Designing a helical minibinder against GrpE

A tryptophan, the only aromatic side chain in the site, lay at one end of a helical surface rich in leucine and methionine and dotted with charged and polar groups. The surface belonged to the nucleotide exchange factor GrpE from a Magnetococcales bacterium, and a 63-residue minibinder met it mainly with its first two helices. All structures and binding outcomes here were computed, and none was measured.

Target sequence: MDECSRESLVTRFRTFLEEAAHEGMEEGGDEPSLDVADDLVHLYLALTGLKNEVRIESRQFKEALDRFRALFDVMEADRLALAQEMERRRVAGEERAQRSQGAMLLELIGLRDRLERSVVMIQAHQPSFPAGLSHRETAWRSGMAEGLQMLLRRLEQILYGQGIAVIETVDQPLDPRTMRVVGVEDRDDMASGVVVTEDLKGYLWNGQLLRAAEVRTNKKREGAS

Starting binder: QSAAEEVFDELLRIAERFRREGSTEGKRFARLLKPLLLEFFYVPGPGSPRYRRFARRFRRSLR

The two are predicted to dock like this:
């Protein structure tokens, strides 16, 4: 009920009571009629005052609920932010572990390259002169080469077990995503853009590039084809 | 000769570094390399004192 409607009602009610008091005065004409009309006006005003107090208390209750809602909203935002931070930390930890593993694998690949070079050097070694008098040296060199070759194979098995794959290069089309060109050749028996030699092995790790291969491609001269 | 000793020294140094880093990945890789280091002593052919010295040094480093 708005203020204008309430004032109109109070005015109508007061007029009614005043008219009733005049009828009661004519009948008994005494204080009870005036006392009744005065009592009803006071009751009405008291009820109107109580209604306003209830309205104020309802507003305070609504304000308390709004504060609780705001608090829950802050707590929910904090909960979500914490969950996101924990997920970011988990992902960052996994990425750091992957980088550490990749660095360790790359070191082992470097060792594999050095081991392979050692095997090649021993196998390419020329026997001491005269060759017949060097049977012990030949047996020693052959045994060392076989042993180192076994170690090379074992190291390669360890690398492959960790998800390492060799990039195929020779006789393949050049793939710039996995291969780096370090030279060109001019072979008539091969197509242009095909890998002729591999200077350094390249590797993938779980499908991602760990080390690019270094290759020499065939590039036929114009007019020579 | 010297090339074979250099490969063994490098492998041992890498394995020791991986273990000393203390990470789970480092310790796992050091364990993967242990059989390879042990197999170096079964490389046949060299009866030279150099390879016997390698074998003794390697066994001491595993203790």
């Amino acid at each position: 009920m708005d203020e204008c409607s309430r004032e109109s009602l109070v005015t109508r009610f007061r007029t009614f009571l005043e008219e009733a008091a005049h009828e009661g005065m004519e009948e008994g004409g005494d204080e009870p009629s005036l006392d009744v009309a005065d009592d009803l006006v006071h009751l009405y005003l008291a009820l109107t005052g109580l209604k306003n107090e209830v309205r104020i208390e309802s507003r305070q209750f609504k304000e308390a609920l709004d504060r609780f809602r705001a608090l829950f909203d802050v707590m929910e935002a904090d909960r979500l932010a914490l969950a996101q931070e924990m997920e970011r930390r988990r992902v960052a930890g996994e990425e750091r572990a992957q980088r550490s593993q990749g660095a360790m694998l790359l070191e082992l690949i470097g060792l594999r390259d050095r081991l392979e070079r050692s095997v090649v050097m021993i196998q390419a070694h020329q026997p001491s002169f005269p060759a017949g008098l060097s049977h012990r040296e030949t047996a020693w060199r052959s045994g060392m080469a076989e042993g180192l070759q076994m170690l090379l194979r074992r190291l390669e098995q360890i690398l492959y077990g960790q998800g390492i794959a060799v990039i195929e290069t020779v006789d393949q089309p050049l793939d710039p995503r996995t291969m780096r060109v370090v030279g060109v050749e001019d072979r008539d028996d091969m197509a242009s853009g095909v890998v002729v030699t591999e200077d350094l092995k390249g590797y993938l790790w779980n499908g991602q590039l760990l080390r690019a291969a270094e290759v020499r491609t065939n590039k036929k001269r114009e007019g020579a084809s | 000769q010297s090339a074979a000793e250099e490969v063994f020294d490098e492998l041992l140094r890498i394995a020791e570094r991986f273990r000393r880093e203390g990470s789970t990945e480092g310790k796992r890789f050091a364990r993967l390399l242990k059989p390879l280091l042990l197999e170096f002593f079964y490389v046949p052919g060299p009866g030279s004192p150099r390879y016997r010295r390698f074998a003794r040094r390697f066994r001491r480093s595993l203790r």

Residues numbered up to 63 belong to the binder, and higher numbers to the target. Each trial edited the incumbent, the best design so far.

Trial 1 combined R28Q and P44K in helix 2. Arg28 had hydrogen-bonded to the target's Gln162, while Pro44 had only grazed Gly143 and Met144. The variant's affinity was estimated to be far below the incumbent's. No reliable bound arrangement emerged, so any explanation was tentative, but shorter glutamine may have failed to reach Gln162.

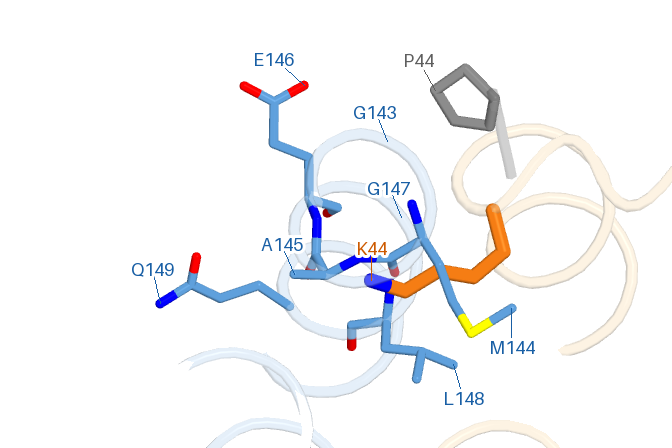
P44K laid onto the earlier pose near Gly143, Met144 and Gly147, with the old side chain gray, the new one orange and target residues blue. These views use one predicted model apiece and draw its polar contacts as dashes; the text goes by what most predictions agree on, which may be fewer bonds.

Trial 2 built L11Y and L33I into the incumbent, whose Leu11 in helix 1 and Leu33 in helix 2 rested on the target's Leu111 and Leu108, respectively. The variant was predicted to be a much weaker binder. It could not be placed confidently. Tyrosine's bulk or isoleucine's branching near the backbone may have disturbed the packing.

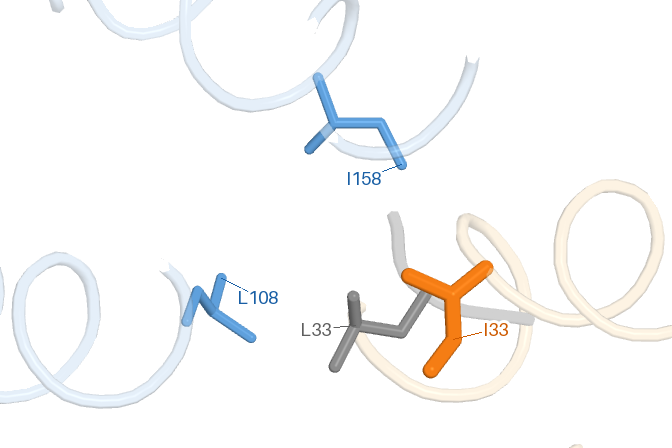
L33I superimposed on the earlier pose, beside Leu108 and Ile158.

Trial 3 applied F29Y, L32I and L36F along helix 2. Phe29 had touched Gln101, Met104, Leu105 and Gln162; Leu32 had touched Ile158 and Gln162; and Leu36 had touched Leu151, Arg154 and Leu155. The set was predicted to be highly detrimental to binding. Its pose was uncertain, and no single edit could be blamed.

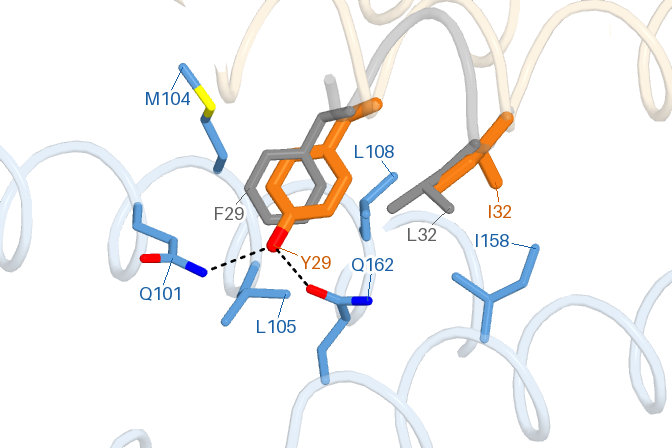
F29Y and L32I with Gln101, Met104, Ile158 and Gln162.

Trial 4 joined L11M, F29Y and V43I. Leu11 had lain against Leu111, Phe29 against the patch around Met104, and Val43 against Met144, Gly147 and Leu151. Estimated affinity was higher, and this variant became the incumbent. Met11 retained Leu111, Tyr29 added a hydrogen bond to Gln101 and contact with Leu108, and Ile43 reached Leu148. Fuller packing and a satisfied hydroxyl plausibly helped, though the credit was shared. The result also pointed suspicion in trial 3 toward L32I or L36F.

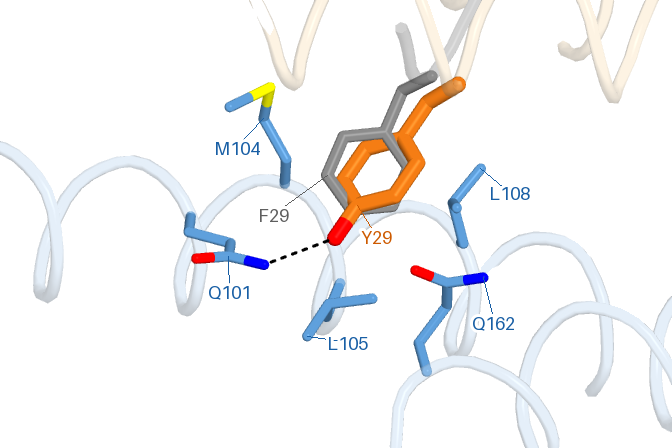
F29Y among Gln101, Met104, Leu105, Leu108 and Gln162.

Trial 5 introduced R17E and E25T, where Arg17 had formed a salt bridge with the target's Glu107 and Glu25 had leaned on Gln101. The variant was predicted to bind much more weakly. No dependable pose was found. Reversing the charge opposite Glu107 probably turned attraction into repulsion.

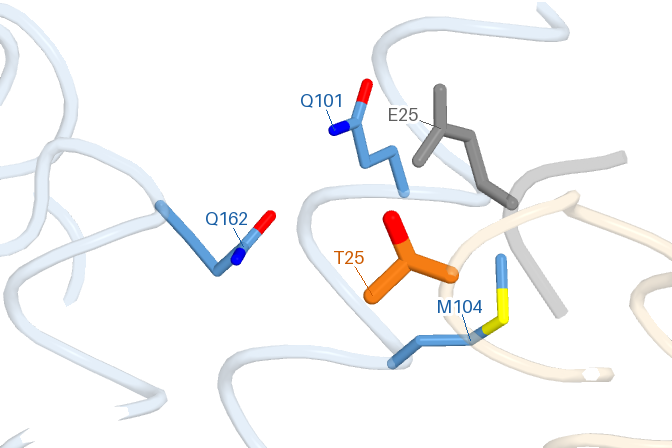
E25T overlaid on the earlier pose near Gln101 and Met104.

Trial 6 paired E39K with I43L. Glu39 had touched Leu151 and formed a salt bridge with Arg154, and Ile43 had covered Met144, Gly147, Leu148 and Leu151. The pair was predicted to harm binding severely. The complex was poorly defined. Lysine facing the target's arginine was a likely cause, though leucine's shape may also have mattered.

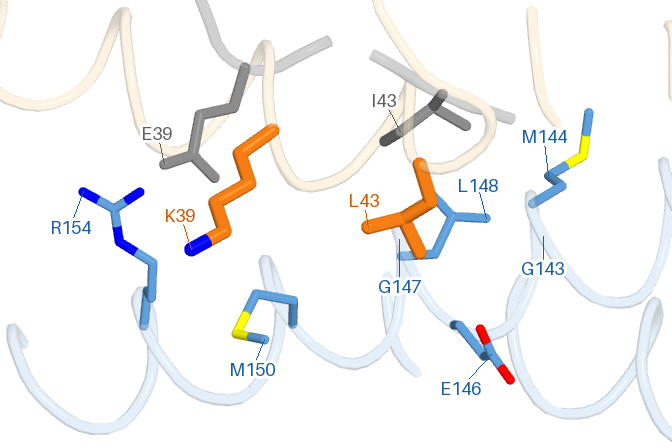
I43L and E39K placed on the earlier pose near Met144, Gly147 and Arg154.

Trial 7 made E10W and M11A in helix 1. Both old residues had contacted Leu111, and Glu10 had formed a salt bridge with Arg114. Affinity was estimated to fall far below the incumbent's. Trp10 touched Arg114 but lost the bridge and Leu111, Ala11 still met Leu111, and Ala4 left Leu148. The missing charge pair and alanine's small surface could each have contributed.

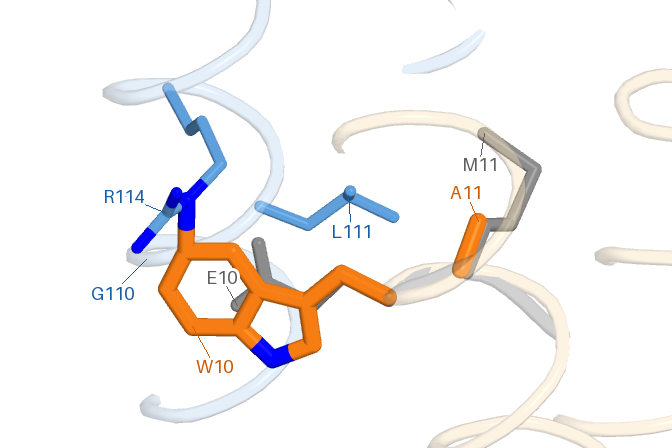
E10W and M11A opposite Leu111 and Arg114.

Trial 8 built in E25G and L36H. Glu25 had met Gln101, while Leu36 had nestled among Leu151, Arg154, Leu155 and Ile158. The variant was modelled as a far weaker binder, without a trustworthy pose. Polar histidine probably suited that largely oily patch poorly, and glycine may have loosened helix 2.

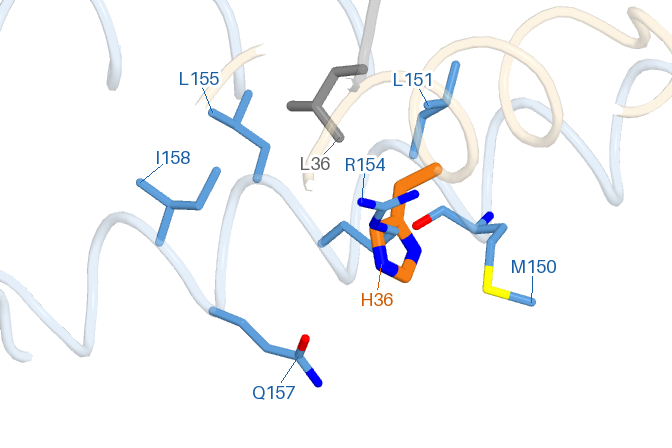
L36H set on the earlier pose among Leu151, Arg154, Leu155 and Ile158.

Trial 9 applied E25R and L37I. Glu25 had rested on Gln101, and Leu37 had made no lasting target contact. The edits were predicted to be detrimental to binding. Arg25 gained a hydrogen bond to Gln101 and Tyr29 gained one to Gln162, while Ile37 stayed clear of the target and Ala4 lost Leu148. These contacts did not readily explain the decline.

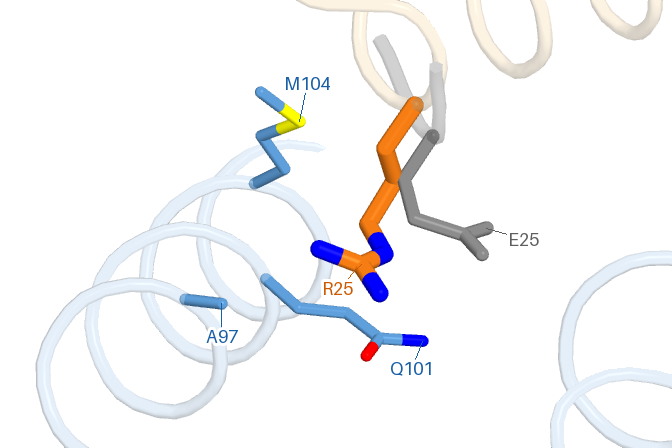
E25R beside Ala97, Gln101 and Met104.

Trial 10 combined F18K, E39Q and R50K. Phe18 in helix 1 had covered Met104, Glu107 and Leu108, Glu39 had paired with Arg154, and Arg50 in helix 3 had lacked a steady target partner. Estimated affinity was much lower than the incumbent's, and no convincing complex formed. Likely costs were a charge on nonpolar surface and a lost salt bridge.

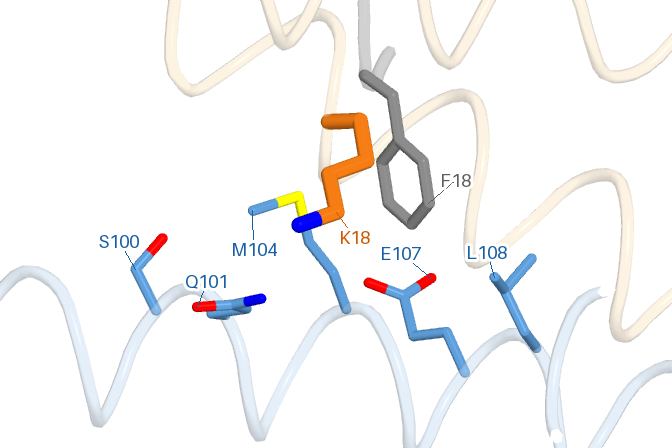
F18K mapped onto the earlier pose near Met104, Glu107 and Leu108.

Trial 11 introduced F18I and P44Q. Phe18 had touched Met104, Glu107 and Leu108, and Pro44 now lay against Trp140, Gly143 and Met144. The variant was predicted to be much the weaker binder. Its placement was unresolved. Isoleucine may have covered too little of the ring's patch, or glutamine may have been too polar beside Met144.

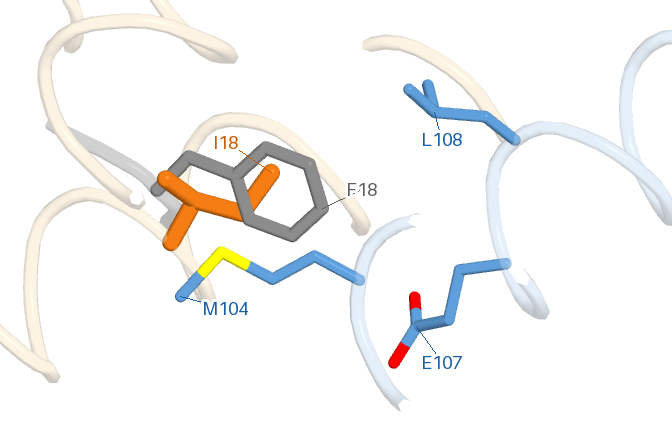
F18I facing Met104, Glu107 and Leu108.

Trial 12 applied I14L and P44L. Ile14 in helix 1 had contacted Leu111, and Pro44 had contacted Trp140, Gly143 and Met144. The pair was predicted to benefit binding and was carried forward. Leu14 touched both Glu107 and Leu111, whereas Leu44 merely brushed Met144. Phe40 gained Leu115 and Leu148, although Ala4, Phe18 and Glu39 each gave up some packing. Leucine favors helices more than either old residue, so the binder may have settled into a better fit.

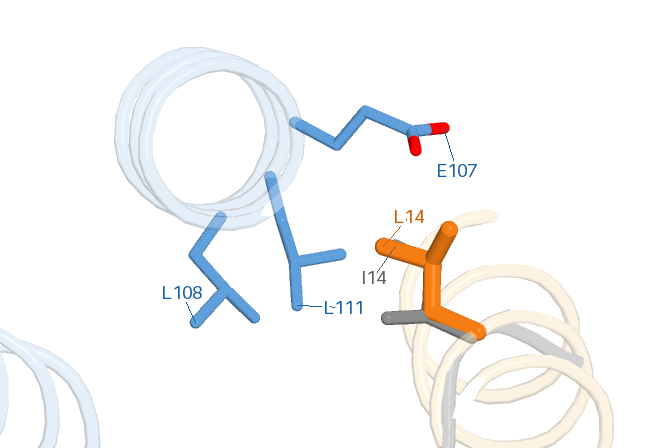
I14L next to Glu107, Leu108 and Leu111.

Trial 13 joined Q1N, V7K and L33G. Gln1 had touched Trp140, Val7 had touched Arg114 and Leu115, and Leu33 had touched Leu108. Affinity was estimated to be far lower than the new incumbent's, with no credible pose. Lysine may have been repelled by Arg114, and glycine would have removed the side chain covering Leu108.

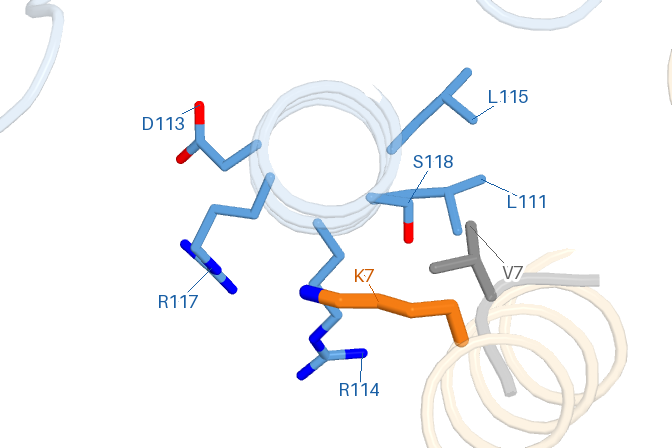
V7K superimposed on the earlier pose near Arg114, Leu115 and Ser118.

Trial 14 built in E10K, L14Y and L32A. Glu10 had paired with Arg114, Leu14 had met Glu107 and Leu111, and Leu32 had rested on Ile158. The variant was expected to bind far more weakly. It could not be positioned reliably. Charge repulsion, crowding by tyrosine and a gap left by alanine were all plausible.

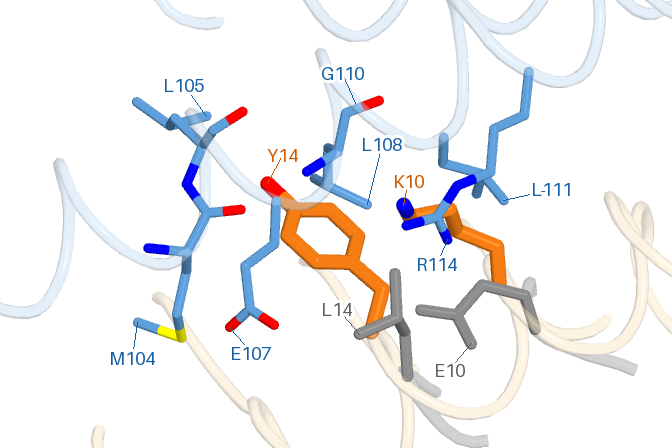
L14Y and E10K overlaid on the earlier pose near Glu107, Leu111 and Arg114.

Trial 15 applied R17K, R28K and I43V. Arg17 had paired with Glu107, Arg28 had hydrogen-bonded to Gln162, and Ile43 had touched Met144, Gly147 and Leu148. The set was predicted to be roughly neutral for binding, so the incumbent stayed. Both lysines preserved the polar links, and Val43 kept isoleucine's partners and added Leu151. Phe18 regained Glu107, and Glu25 hydrogen-bonded to Gln101. Conserving charge and branching apparently sufficed.

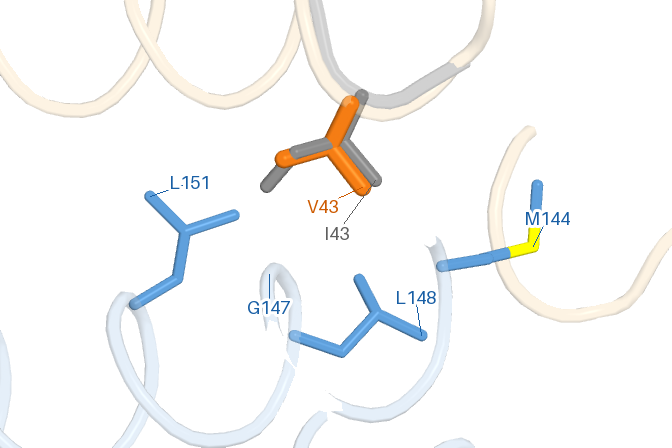
I43V against Met144, Gly147, Leu148 and Leu151.

Trial 16 paired L14Q with I43E. Leu14 had lain on Glu107 and Leu111, and Ile43 on Met144, Gly147 and Leu148. Estimated affinity dropped far below the incumbent's, and the pose was indeterminate. Both edits put polar groups against nonpolar surface, where shedding water was probably costly.

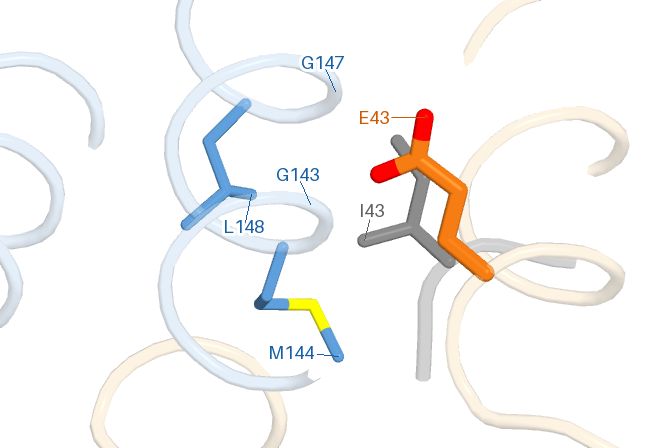
I43E laid onto the earlier pose near Met144, Gly147 and Leu148.

Trial 17 introduced A3T, E10Q and L14F. Ala3 had touched Met121, Glu10 had met Leu111 and paired with Arg114, and Leu14 had met Glu107 and Leu111. The variant was predicted to be a much weaker binder. The pose shifted, Thr3 met Ser118 instead, and Tyr29 lost Leu108. Gln10 held Arg114 by a hydrogen bond in place of the salt bridge, while Phe14 kept leucine's partners. The lost charge or the larger ring may have unseated the binder.

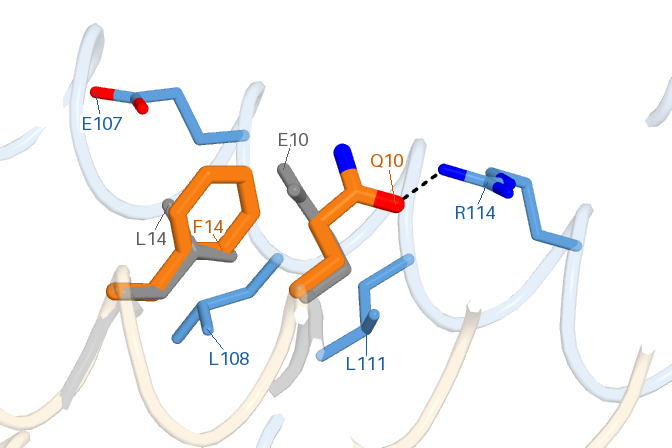
L14F and E10Q with Glu107, Leu111 and Arg114.

Trial 18 applied V7F, Y29Q and F40W. Val7 had contacted Arg114 and Leu115, Tyr29 had hydrogen-bonded to Gln101 while covering the patch around Met104, and Phe40 had contacted Leu115, Leu148 and Leu151. The edits were predicted to be strongly detrimental to binding. No secure pose resulted. Larger side chains may have crowded Leu115, and glutamine lacked tyrosine's broad packing face.

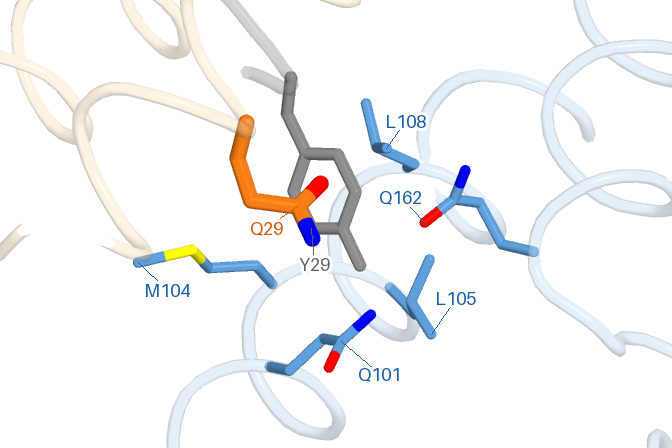
Y29Q among Gln101, Met104, Leu105, Leu108 and Gln162.

The best design overall came from trial 12 and carried L11M, I14L, F29Y, V43I and P44L. It had a confidently modelled interface and was predicted to bind far better than the start.

Final binder: QSAAEEVFDEMLRLAERFRREGSTEGKRYARLLKPLLLEFFYILGPGSPRYRRFARRFRRSLR

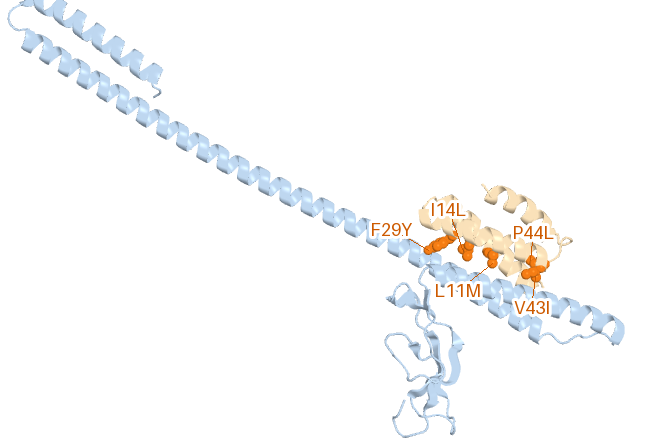
The whole final complex, with the target pale blue, the binder pale orange and side chains that differ from the start as orange spheres.

Since every trial combined edits, preferences at single positions remained inferences. The predictions favored a closely fitted nonpolar face on the binder: methionine at 11 and leucine at 14 over the target's Leu111, phenylalanine at 18 and tyrosine at 29 around Met104 and Leu108, leucines at 32, 33 and 36, and phenylalanine at 40. Position 43 suited isoleucine or valine against Met144, Gly147 and Leu148, and leucine was accommodated at 44.

Around that face, the predictions favored glutamates at 10 and 39 opposite the target's Arg114 and Arg154, and arginine or lysine at 17 and 28 opposite Glu107 and Gln162. They argued against reversing or neutralizing the salt bridges, introducing glycine into helix 2, placing charged or strongly polar groups on the nonpolar face, and putting larger rings at 7, 11, 14, 36 or 40.